Substitutions in a minibinder directed against phytoene synthase

The target was phytoene synthase from Alphaproteobacteria.

Target sequence: MVNQTAYNSLRQHAPRLALALLFQPEKQKATLSTLLLLGLEFDRIAAQVSEPMLAMIRLQWWQDQLDTDNASAGPLAAHLKNQLLSGELTAEDISSLLVCWRQSIELGTSDSADNWAQLIHLMSVKAGLKRTDFAEEIGRSVALSRAGQPVNVPSSNEIYAQAGKGSEFLICLAYLARQAAERDVTRTPFLIFGLLYQVILRPTSR

Starting binder sequence: MSEKEKEFKEAVKKYYEAVDYAYELALEQIKEYAEGKSEEEKEEKIKKLHEYTKAFKKKLKKKLRRLARRNR

Predicted starting complex, target first:
């Protein structure tokens, strides 16, 4: 049995995304980490197979996991089951995400922009943010940057002004999307400290 | 301990944890992308990363001292 938290699982699989969640309350980290892990898995499913039918069968397997009577087959399914049993995530939350990935496979889209827009929107709702307008834009940018496409994200000040306290993960994700689009690997190790400046050292008055 | 003091201590812990995490990510990236480069070049980047991290922690320490005085 793997006795890992969802956050530690995320840290192993996607350490930069896990950094984005570091400033969230501990209670939220499990829920948000599970959502990010699911998004990464759904992207892997969509990209891994050249045949849409196989991808759809694998997404149906995840739909079936929403019935908590099924035995969990692996750590991510166990994390999802825990979130469903606690009520922090609902079957409808996850079904709505699965619809997004099914649609993108059926249409043959080459990126996950709309899928990640809905994922980050759901994360913002679970984080209790009062406005989610930027969440979808940031989600699209995360997916587009991974596909090597240009991105345009709101500034940290704009995100904080609209979403308020608790929006640190959105600020981090926007910064990470911008950095991923740059592709200059010689600068990238030091640019992560720019992210920390945005969250930690930025003045908090006014 | 008051709720405000508890929140401040948790924030301090998170800030230092984040700096250590960023150092680890940057270090791993230097090691990966320095593959095929001279050991001198790799060691120079690691040294600069170390110096940058120390400077960042120094700025953080100053900010935390200022915040602690305001919370008294």
């Amino acid at each position: 049995m793997v006795n890992q938290t969802a956050y530690n699982s995320l840290r192993q699989h996607a350490p930069r995304l896990a950094l984005a969640l570091l400033f969230q309350p501990e209670k939220q980290k499990a829920t948000l980490s599970t959502l990010l892990l699911l998004g990464l898995e759904f992207d892997r499913i969509a990209a891994q197979v050249s045949e849409p039918m196989l991808a759809m069968i694998r997404l149906q397997w995840w739909q079936d996991q929403l019935d908590t009577d099924n035995a969990s087959a692996g750590p991510l399914a166990a994390h999802l089951k825990n979130q469903l049993l606690s009520g922090e995530l609902t079957a409808e939350d996850i079904s709505s995400l699965l619809v997004c990935w099914r649609q993108s496979i059926e249409l043959g889209t080459s990126d996950s922009a709309d899928n990640w827009a809905q994922l980050i929107h759901l994360m913002s709702v679970k984080a209790g943010l009062k406005r989610t307008d930027f969440a979808e834009e940031i989600g699209r940018s995360v997916a587009l940057s991974r596909a090597g496409q240009p991105v345009n994200v709101p500034s940290s000040n704009e995100i904080y002004a609209q979403a308020g306290k608790g929006s640190e993960f959105l600020i981090c994700l926007a910064y990470l999307a911008r950095q991923a689009a740059e592709r200059d690997v010689t600068r990238t190790p030091f640019l992560i400290f720019g992210l920390l400046y945005q969250v930690i050292l930025r003045p908090t008055s006014r | 301990m008051s709720e405000k003091e508890k929140e401040f201590k948790e924030a301090v812990k998170k800030y230092y944890e984040a700096v250590d995490y960023a150092y680890e990510l940057a270090l791993e990236q230097i090691k990966e992308y320095a593959e095929g480069k001279s050991e001198e070049e790799k060691e120079e980047k690691i040294k600069k990363l170390h110096e940058y991290t120390k400077a960042f922690k120094k700025k953080l320490k100053k900010k935390l001292r200022r915040l602690a005085r305001r919370n008294r």

All structures and all effects on binding described here were computed, not measured.

Step 1. The substitutions Y15W and K45M were made together. Binder Tyr15 had rested against target Phe23 and Ile200, while Lys45 only grazed target Thr186 and Phe190. Under this pair, predicted affinity moved sharply upward, and the variant became the baseline. Trp15 kept the tyrosine's partners, and Met45 settled against Thr186. A larger ring and an uncharged chain may suit these largely nonpolar surfaces, although their contributions were not separated.

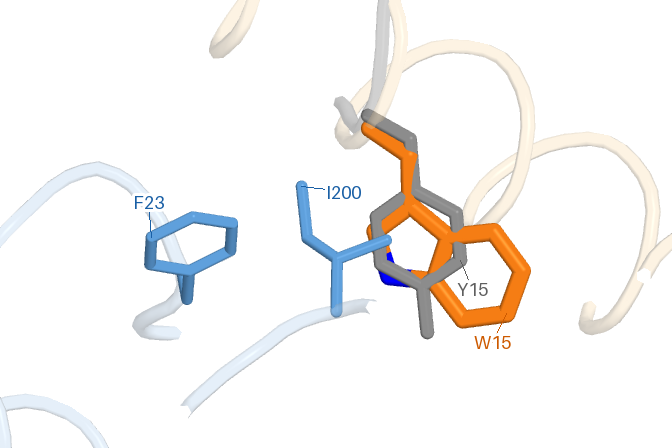
Y15W beside target Phe23 and Ile200, with the old side chain in gray, the new one in orange and target residues in blue. Dashes in these pictures mark polar contacts in a single prediction; only those that persist from model to model count as bonds in the text.

Step 2. Y21F was combined with Y52V. Binder Tyr21 had touched target Arg11, Ala18 and Leu19 and hydrogen-bonded to the Pro15 backbone; Tyr52 lay against target Phe190 and Phe193. The binder bearing both outperformed the baseline in the predictions and replaced it. Phe21 traded the hydrogen bond for nonpolar contact with Pro15. Val52 retained only Phe193, while binder Ile30 gained contact with Phe190. Neither hydroxyl appeared essential, but the gain could not be assigned to either substitution.

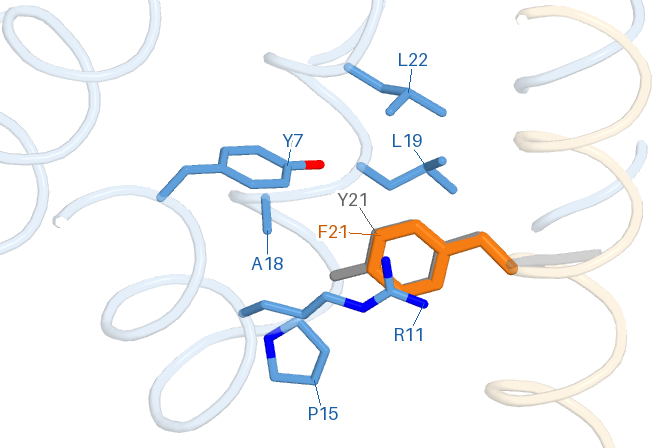
Y21F with target Tyr7, Arg11, Pro15, Ala18, Leu19 and Leu22.

Step 3. Y33F and K48P changed binder Tyr33, which touched target Val185, and Lys48, which leaned on target Phe190. This variant lost predicted affinity and was set aside. Phe33 reached Val185 and Pro189, and Pro48 still met Phe190, but binder Met45 left target Thr186. Proline lacks a backbone amide hydrogen and may have strained the binder's second helix, though it was not tested alone.

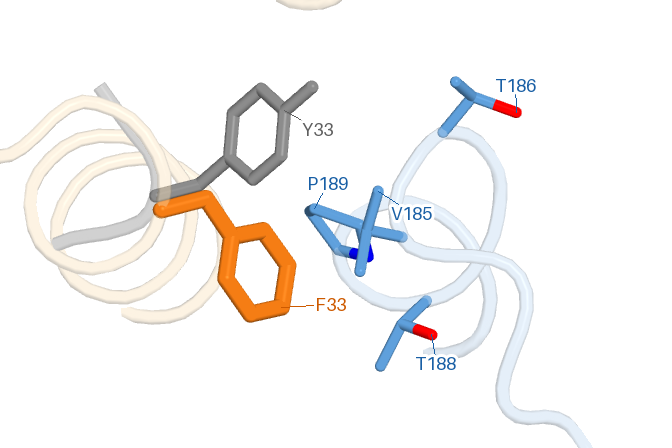
Y33F with target Val185, Thr186, Thr188 and Pro189.

Step 4. L49K replaced a leucine in the binder's second helix that lay against target Phe190 and Phe193. The substitution greatly worsened modelled binding and was dropped. The complex could no longer be placed reliably, so no new contacts could be read. The likely cause was the cost of burying a charge against aromatic rings that had been covered by a hydrophobic side chain.

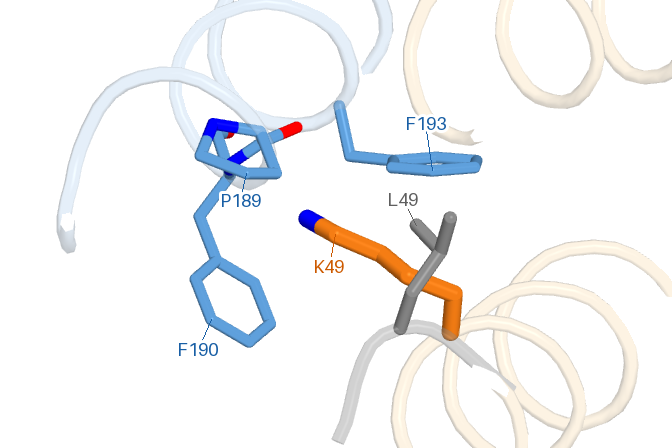
L49K with target Pro189, Phe190 and Phe193.

Step 5. L25I altered binder Leu25, in the first helix, which touched only target Pro15 in the baseline. Under L25I, computed affinity moved upward, and this variant became the baseline. Ile25 contacted target Pro15, Arg16, Leu19 and Ile192, and binder Met45 now met target Pro189. Because the isomers have the same size and similar hydrophobicity, the benefit probably came from shape, with isoleucine fitting better between the target's helices.

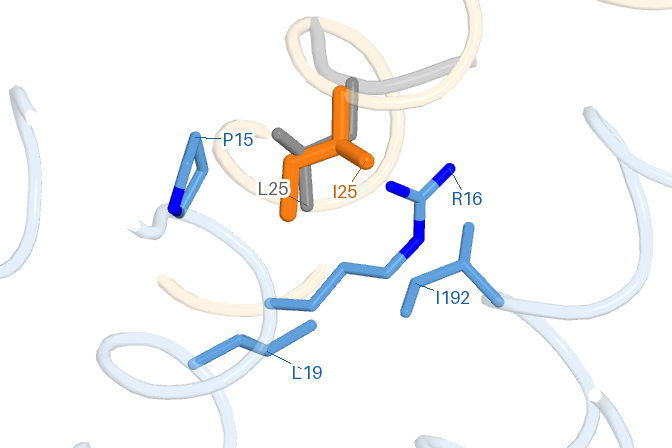
L25I with target Pro15, Arg16, Leu19 and Ile192.

Step 6. K13E was paired with Y33I. Binder Lys13 had no lasting contact with the target; Tyr33 now touched target Val185 and Pro189 and hydrogen-bonded to Thr188. The binder bearing this pair was predicted to perform like the baseline, which was retained. Glu13 stayed clear of the target, and Ile33 kept the nonpolar contacts without the hydrogen bond. Binder Gln29 also lost its bond to Thr188, suggesting that hydrogen bonding to this threonine contributed little.

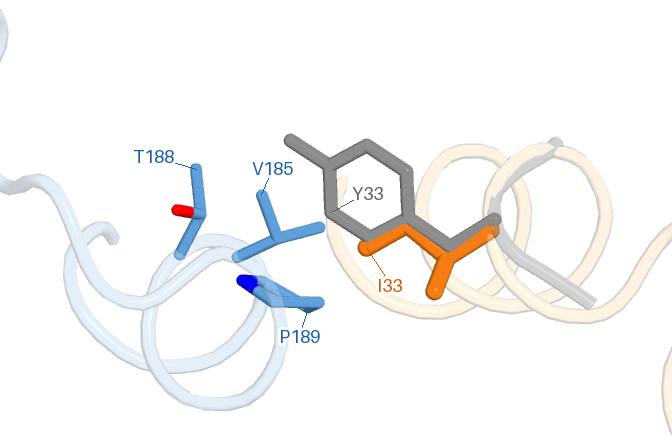
Y33I with target Val185, Thr188 and Pro189.

Step 7. F21N and A26V were introduced together. Binder Phe21 had covered target Arg11, Pro15, Ala18 and Leu19, and Ala26 sat against target Pro189. The variant lost much of its predicted affinity and was discarded. Asn21 made no stable contact, whereas Val26 touched Pro189, Phe190 and Phe193. Binder Lys14 lost its salt bridge to target Glu26 and its contacts with Leu22 and Phe23. Removal of the ring, crowding by valine, or both may have displaced the first helix.

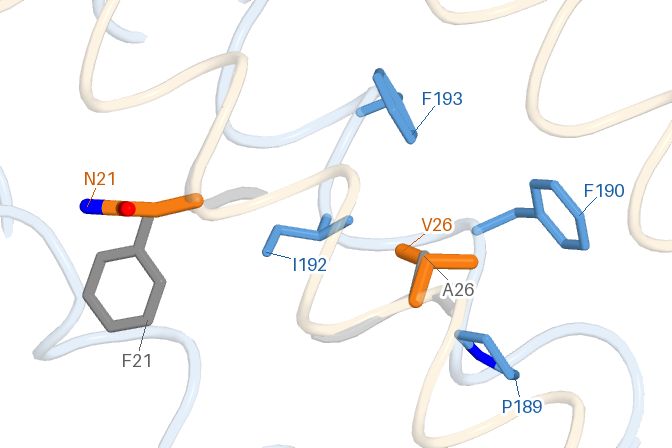
A26V and F21N, with the old binder laid onto the new pose and target Pro189, Phe190, Ile192 and Phe193 drawn.

Step 8. I25V shortened binder Ile25, which spanned target Pro15, Arg16, Leu19 and Ile192. This substitution markedly weakened modelled binding and was not kept. Val25 reached only Ile192, and binder Gln29 lost its hydrogen bonds to target Arg16 and Thr188. Valine branches as isoleucine does but is one carbon shorter, so the position evidently needed length as well as shape.

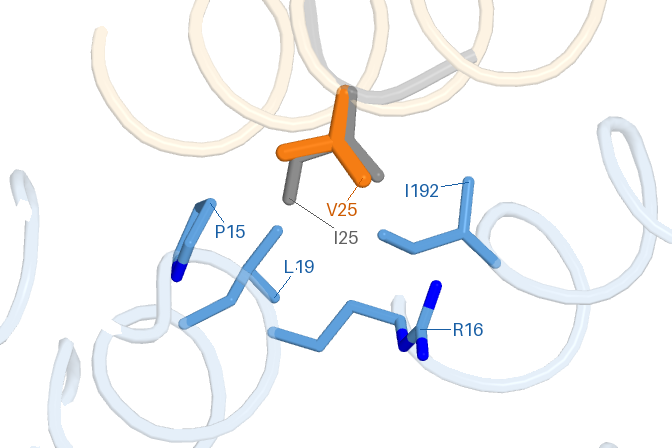
I25V with target Pro15, Arg16, Leu19 and Ile192.

Step 9. A11Q accompanied Y33I. Binder Ala11 made no regular target contact, while Tyr33 touched target Val185 and Pro189 and bonded to Thr188. Under these substitutions, predicted affinity hardly moved, and the baseline stood. Gln11 found no partner, and Ile33 again preserved the nonpolar contacts. Binder Gln29 lost its hydrogen bond to target Arg16, which suggested that this loss alone did not explain step 8.

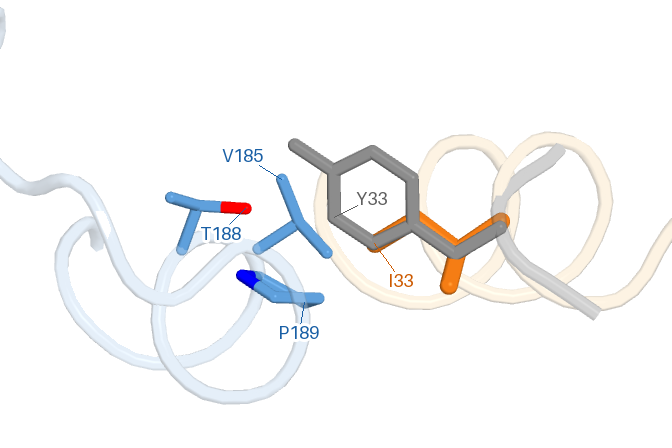
Y33I beside target Val185, Thr188 and Pro189.

Step 10. E28S was combined with Y33I. Binder Glu28 did not engage the target, and Tyr33 held its contacts with target Val185, Thr188 and Pro189. The binder bearing both performed much like the baseline in the predictions and was not adopted. Ser28 remained free, and Ile33 lay against Val185 and Pro189. As in steps 6 and 9, binder Met45 lost target Pro189, a contact that therefore seemed dispensable.

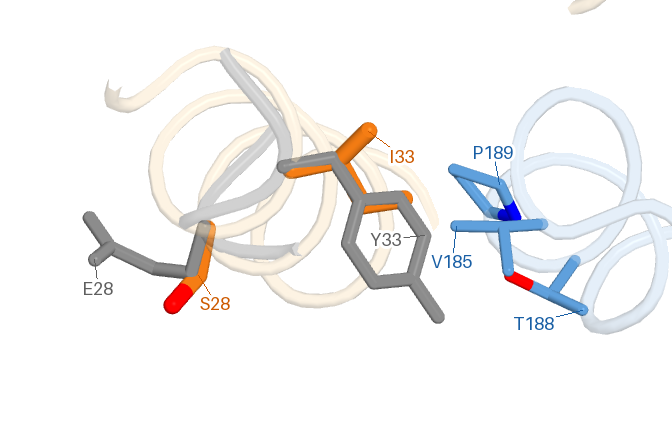
Y33I and E28S, with target Val185, Thr188 and Pro189.

Step 11. A26V was paired with F56S. Binder Ala26 adjoined target Pro189, and Phe56 lay among target Phe193, Leu196, Tyr197, Ile200 and Leu201. The variant suffered a large loss of computed affinity and was rejected. Ser56 only brushed Phe193 and Tyr197. Val26 again reached Pro189, Phe190 and Phe193, while binder Ala22 lost target Ile192 and Leu196. Uncovering a broad hydrophobic patch was a plausible cause, but valine, also present in step 7, may have contributed.

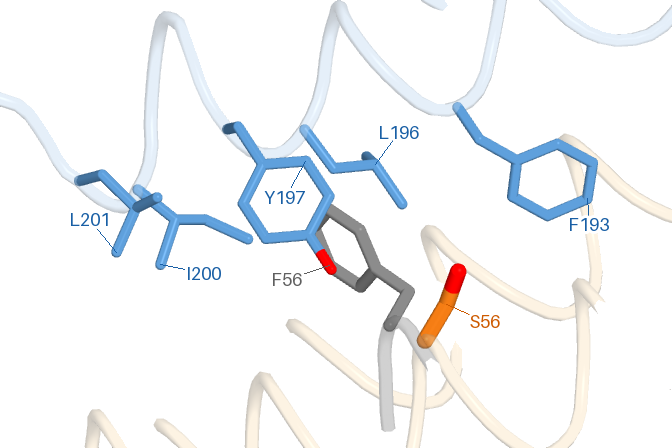
F56S with target Phe193, Leu196, Tyr197, Ile200 and Leu201.

Step 12. E28S was made alone, at a binder glutamate with no persistent target contact. It left predicted binding essentially unchanged, and the baseline was kept. Ser28 also made no contact, although neighboring Gln29 lost its hydrogen bond to target Thr188. Read with step 10, the result indicated that Y33I was itself close to neutral.

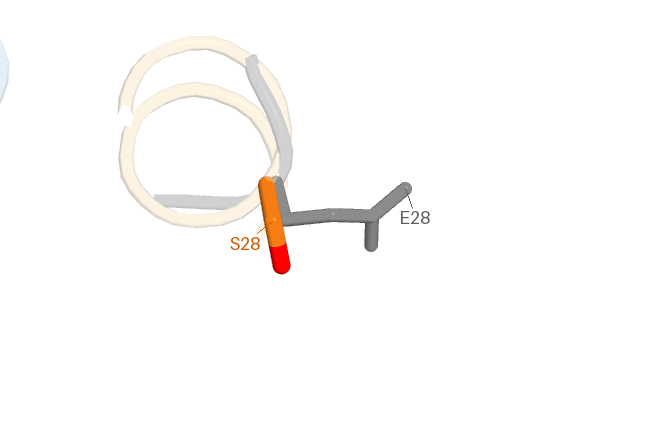
E28S, with no target residue near enough to be drawn.

Step 13. K48R exchanged binder Lys48, which leaned on target Phe190, for another basic residue. Under K48R, modelled affinity stayed about level, and the substitution was not carried forward. Arg48 kept Phe190 and added a hydrogen bond to the target Thr186 backbone, while binder Phe56 lost target Ile200. Either long side chain could apparently cover the ring, and the added bond brought no evident benefit.

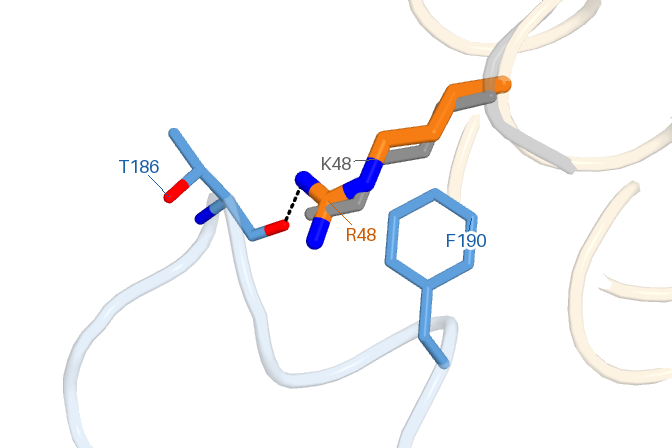
K48R with target Thr186 and Phe190.

Step 14. I25L and M45E were made together. Binder Ile25 had contacted target Pro15, Arg16, Leu19 and Ile192, and Met45 touched target Pro189. The binder bearing them fell far below the baseline in the predictions and was dropped. Leu25 kept its partners except Ile192, Glu45 only skimmed target Thr186 and Phe190, and binder Ile30 lost Phe190. Reversing step 5 probably explained part of the decline, and a charge beside this nonpolar surface may have added to it.

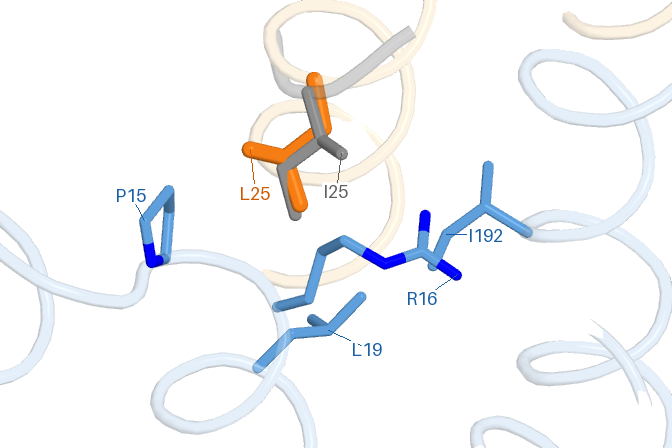
I25L with target Pro15, Arg16, Leu19 and Ile192.

Step 15. A26Q and L49Q changed binder Ala26, next to target Pro189, and Leu49, which covered target Phe190 and Phe193. This variant lost predicted affinity heavily and was discarded. Gln26 hydrogen-bonded to the Pro189 backbone and touched Ile192 and Phe193, but Gln49 made only glancing contacts. Binder Val19 lost target Leu196, and Ala22 and Ile25 lost Ile192. Polarity at position 49 may have been costly, as in step 4, although bulk at position 26 could also have disturbed the fit.

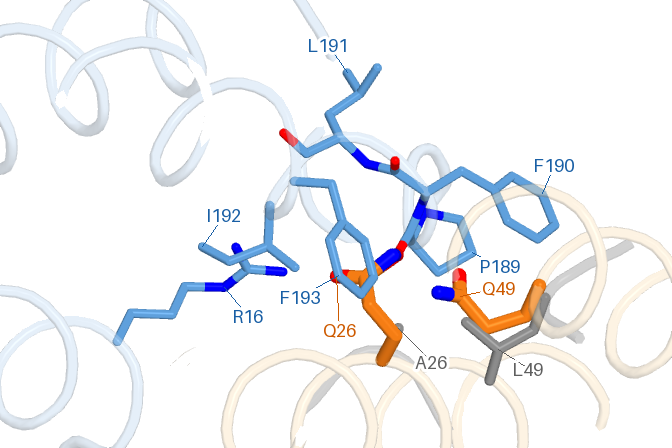
A26Q and L49Q with target Arg16, Pro189, Phe190, Leu191, Ile192 and Phe193.

Step 16. V12A trimmed binder Val12, which had no steady partner on the target. The substitution had little effect on computed binding, and the baseline remained. Ala12 likewise made no contact, consistent with a position outside the interface. Binder Phe56 lost target Ile200, as in step 13, again without apparent cost.

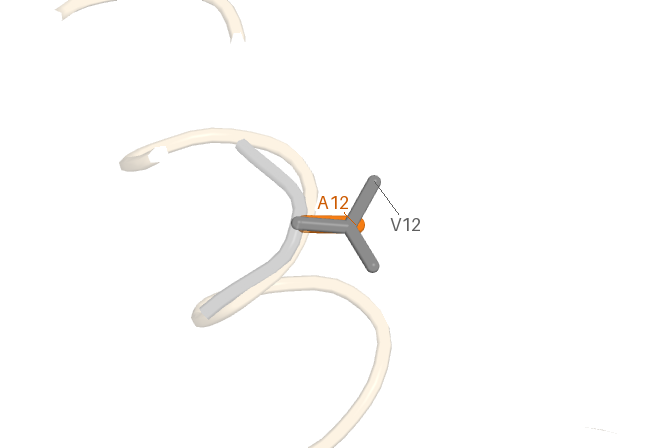
V12A, with no target residue close enough to be shown.

Step 17. Q29E was combined with Y33I. Binder Gln29 had hydrogen-bonded to target Arg16 and Thr188 and rested on Pro189; Tyr33 contacted target Val185, Thr188 and Pro189. Under this pair, predicted affinity was about the same, so neither was adopted. Glu29 formed a salt bridge with Arg16 and kept Pro189, while Ile33 retained Val185 and Pro189. The salt bridge may merely have offset the lost hydrogen bonds and binder Ile25's lost contact with target Ile192.

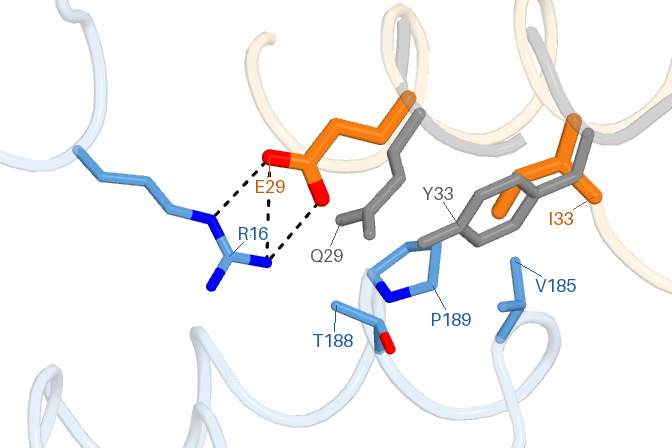
Q29E and Y33I with target Arg16, Val185, Thr188 and Pro189.

Step 18. A22Q was paired with Y33F. Binder Ala22 had nestled against target Ile192, Phe193 and Leu196, and Tyr33 met target Val185, Thr188 and Pro189. The binder bearing both was predicted to underperform the baseline by a wide margin and was not kept. Gln22 retained the alanine's partners, and Phe33 touched Thr188 and Pro189. However, binder Val19, Ile25 and Ala26 lost target Leu196, Ile192 and Pro189, respectively. Glutamine probably wedged the surfaces apart, although an effect of Y33F was not excluded.

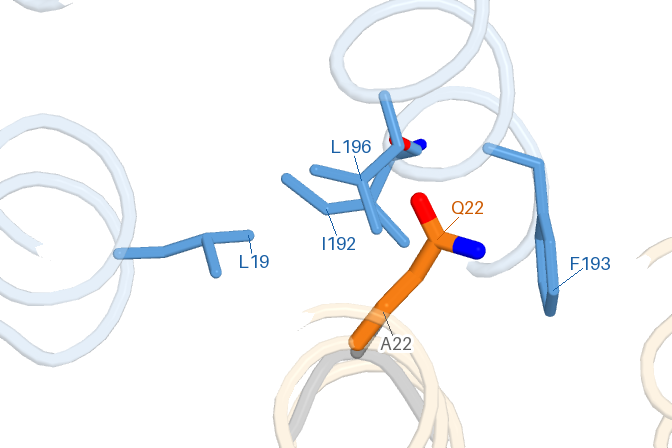
A22Q with target Leu19, Ile192, Phe193 and Leu196.

The best design overall was the baseline from step 5, carrying Y15W, Y21F, L25I, K45M and Y52V. Its interface was modelled with confidence, and it was predicted to bind far better than the starting design.

Final binder sequence: MSEKEKEFKEAVKKWYEAVDFAYEIALEQIKEYAEGKSEEEKEEMIKKLHEVTKAFKKKLKKKLRRLARRNR

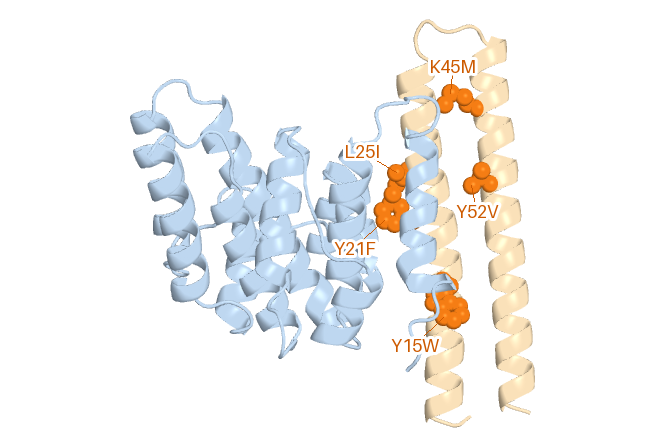
The final complex, with the target in pale blue, the binder in pale orange and side chains that differ from the start as orange spheres.

The predictions favored close hydrophobic coverage of the target helix running from Pro189 to Leu201 and of the adjacent patch around Pro15 and Leu19. Single substitutions gave the clearest guidance: binder position 25 preferred isoleucine to leucine or valine, and position 49 preferred leucine to lysine against target Phe190 and Phe193. Paired substitutions supported, less directly, aromatic residues at binder positions 15, 21 and 56, methionine at 45, valine at 52, and small alanines at 22 and 26, where the surfaces approached closely.

Binder positions 11, 12, 13 and 28 tolerated the changes tried, as did 29 (glutamate), 33 (isoleucine) and 48 (arginine), and new polar bonds brought no predicted gain. The salt bridges from binder Lys14 to target Glu26 and from Glu24 to target Arg11 were present in the final model but were not tested directly. The predictions argued against charged or polar replacements for the binder's central hydrophobic residues, a shorter side chain at 25, added bulk at 22 or 26 and, more tentatively, proline within the second helix.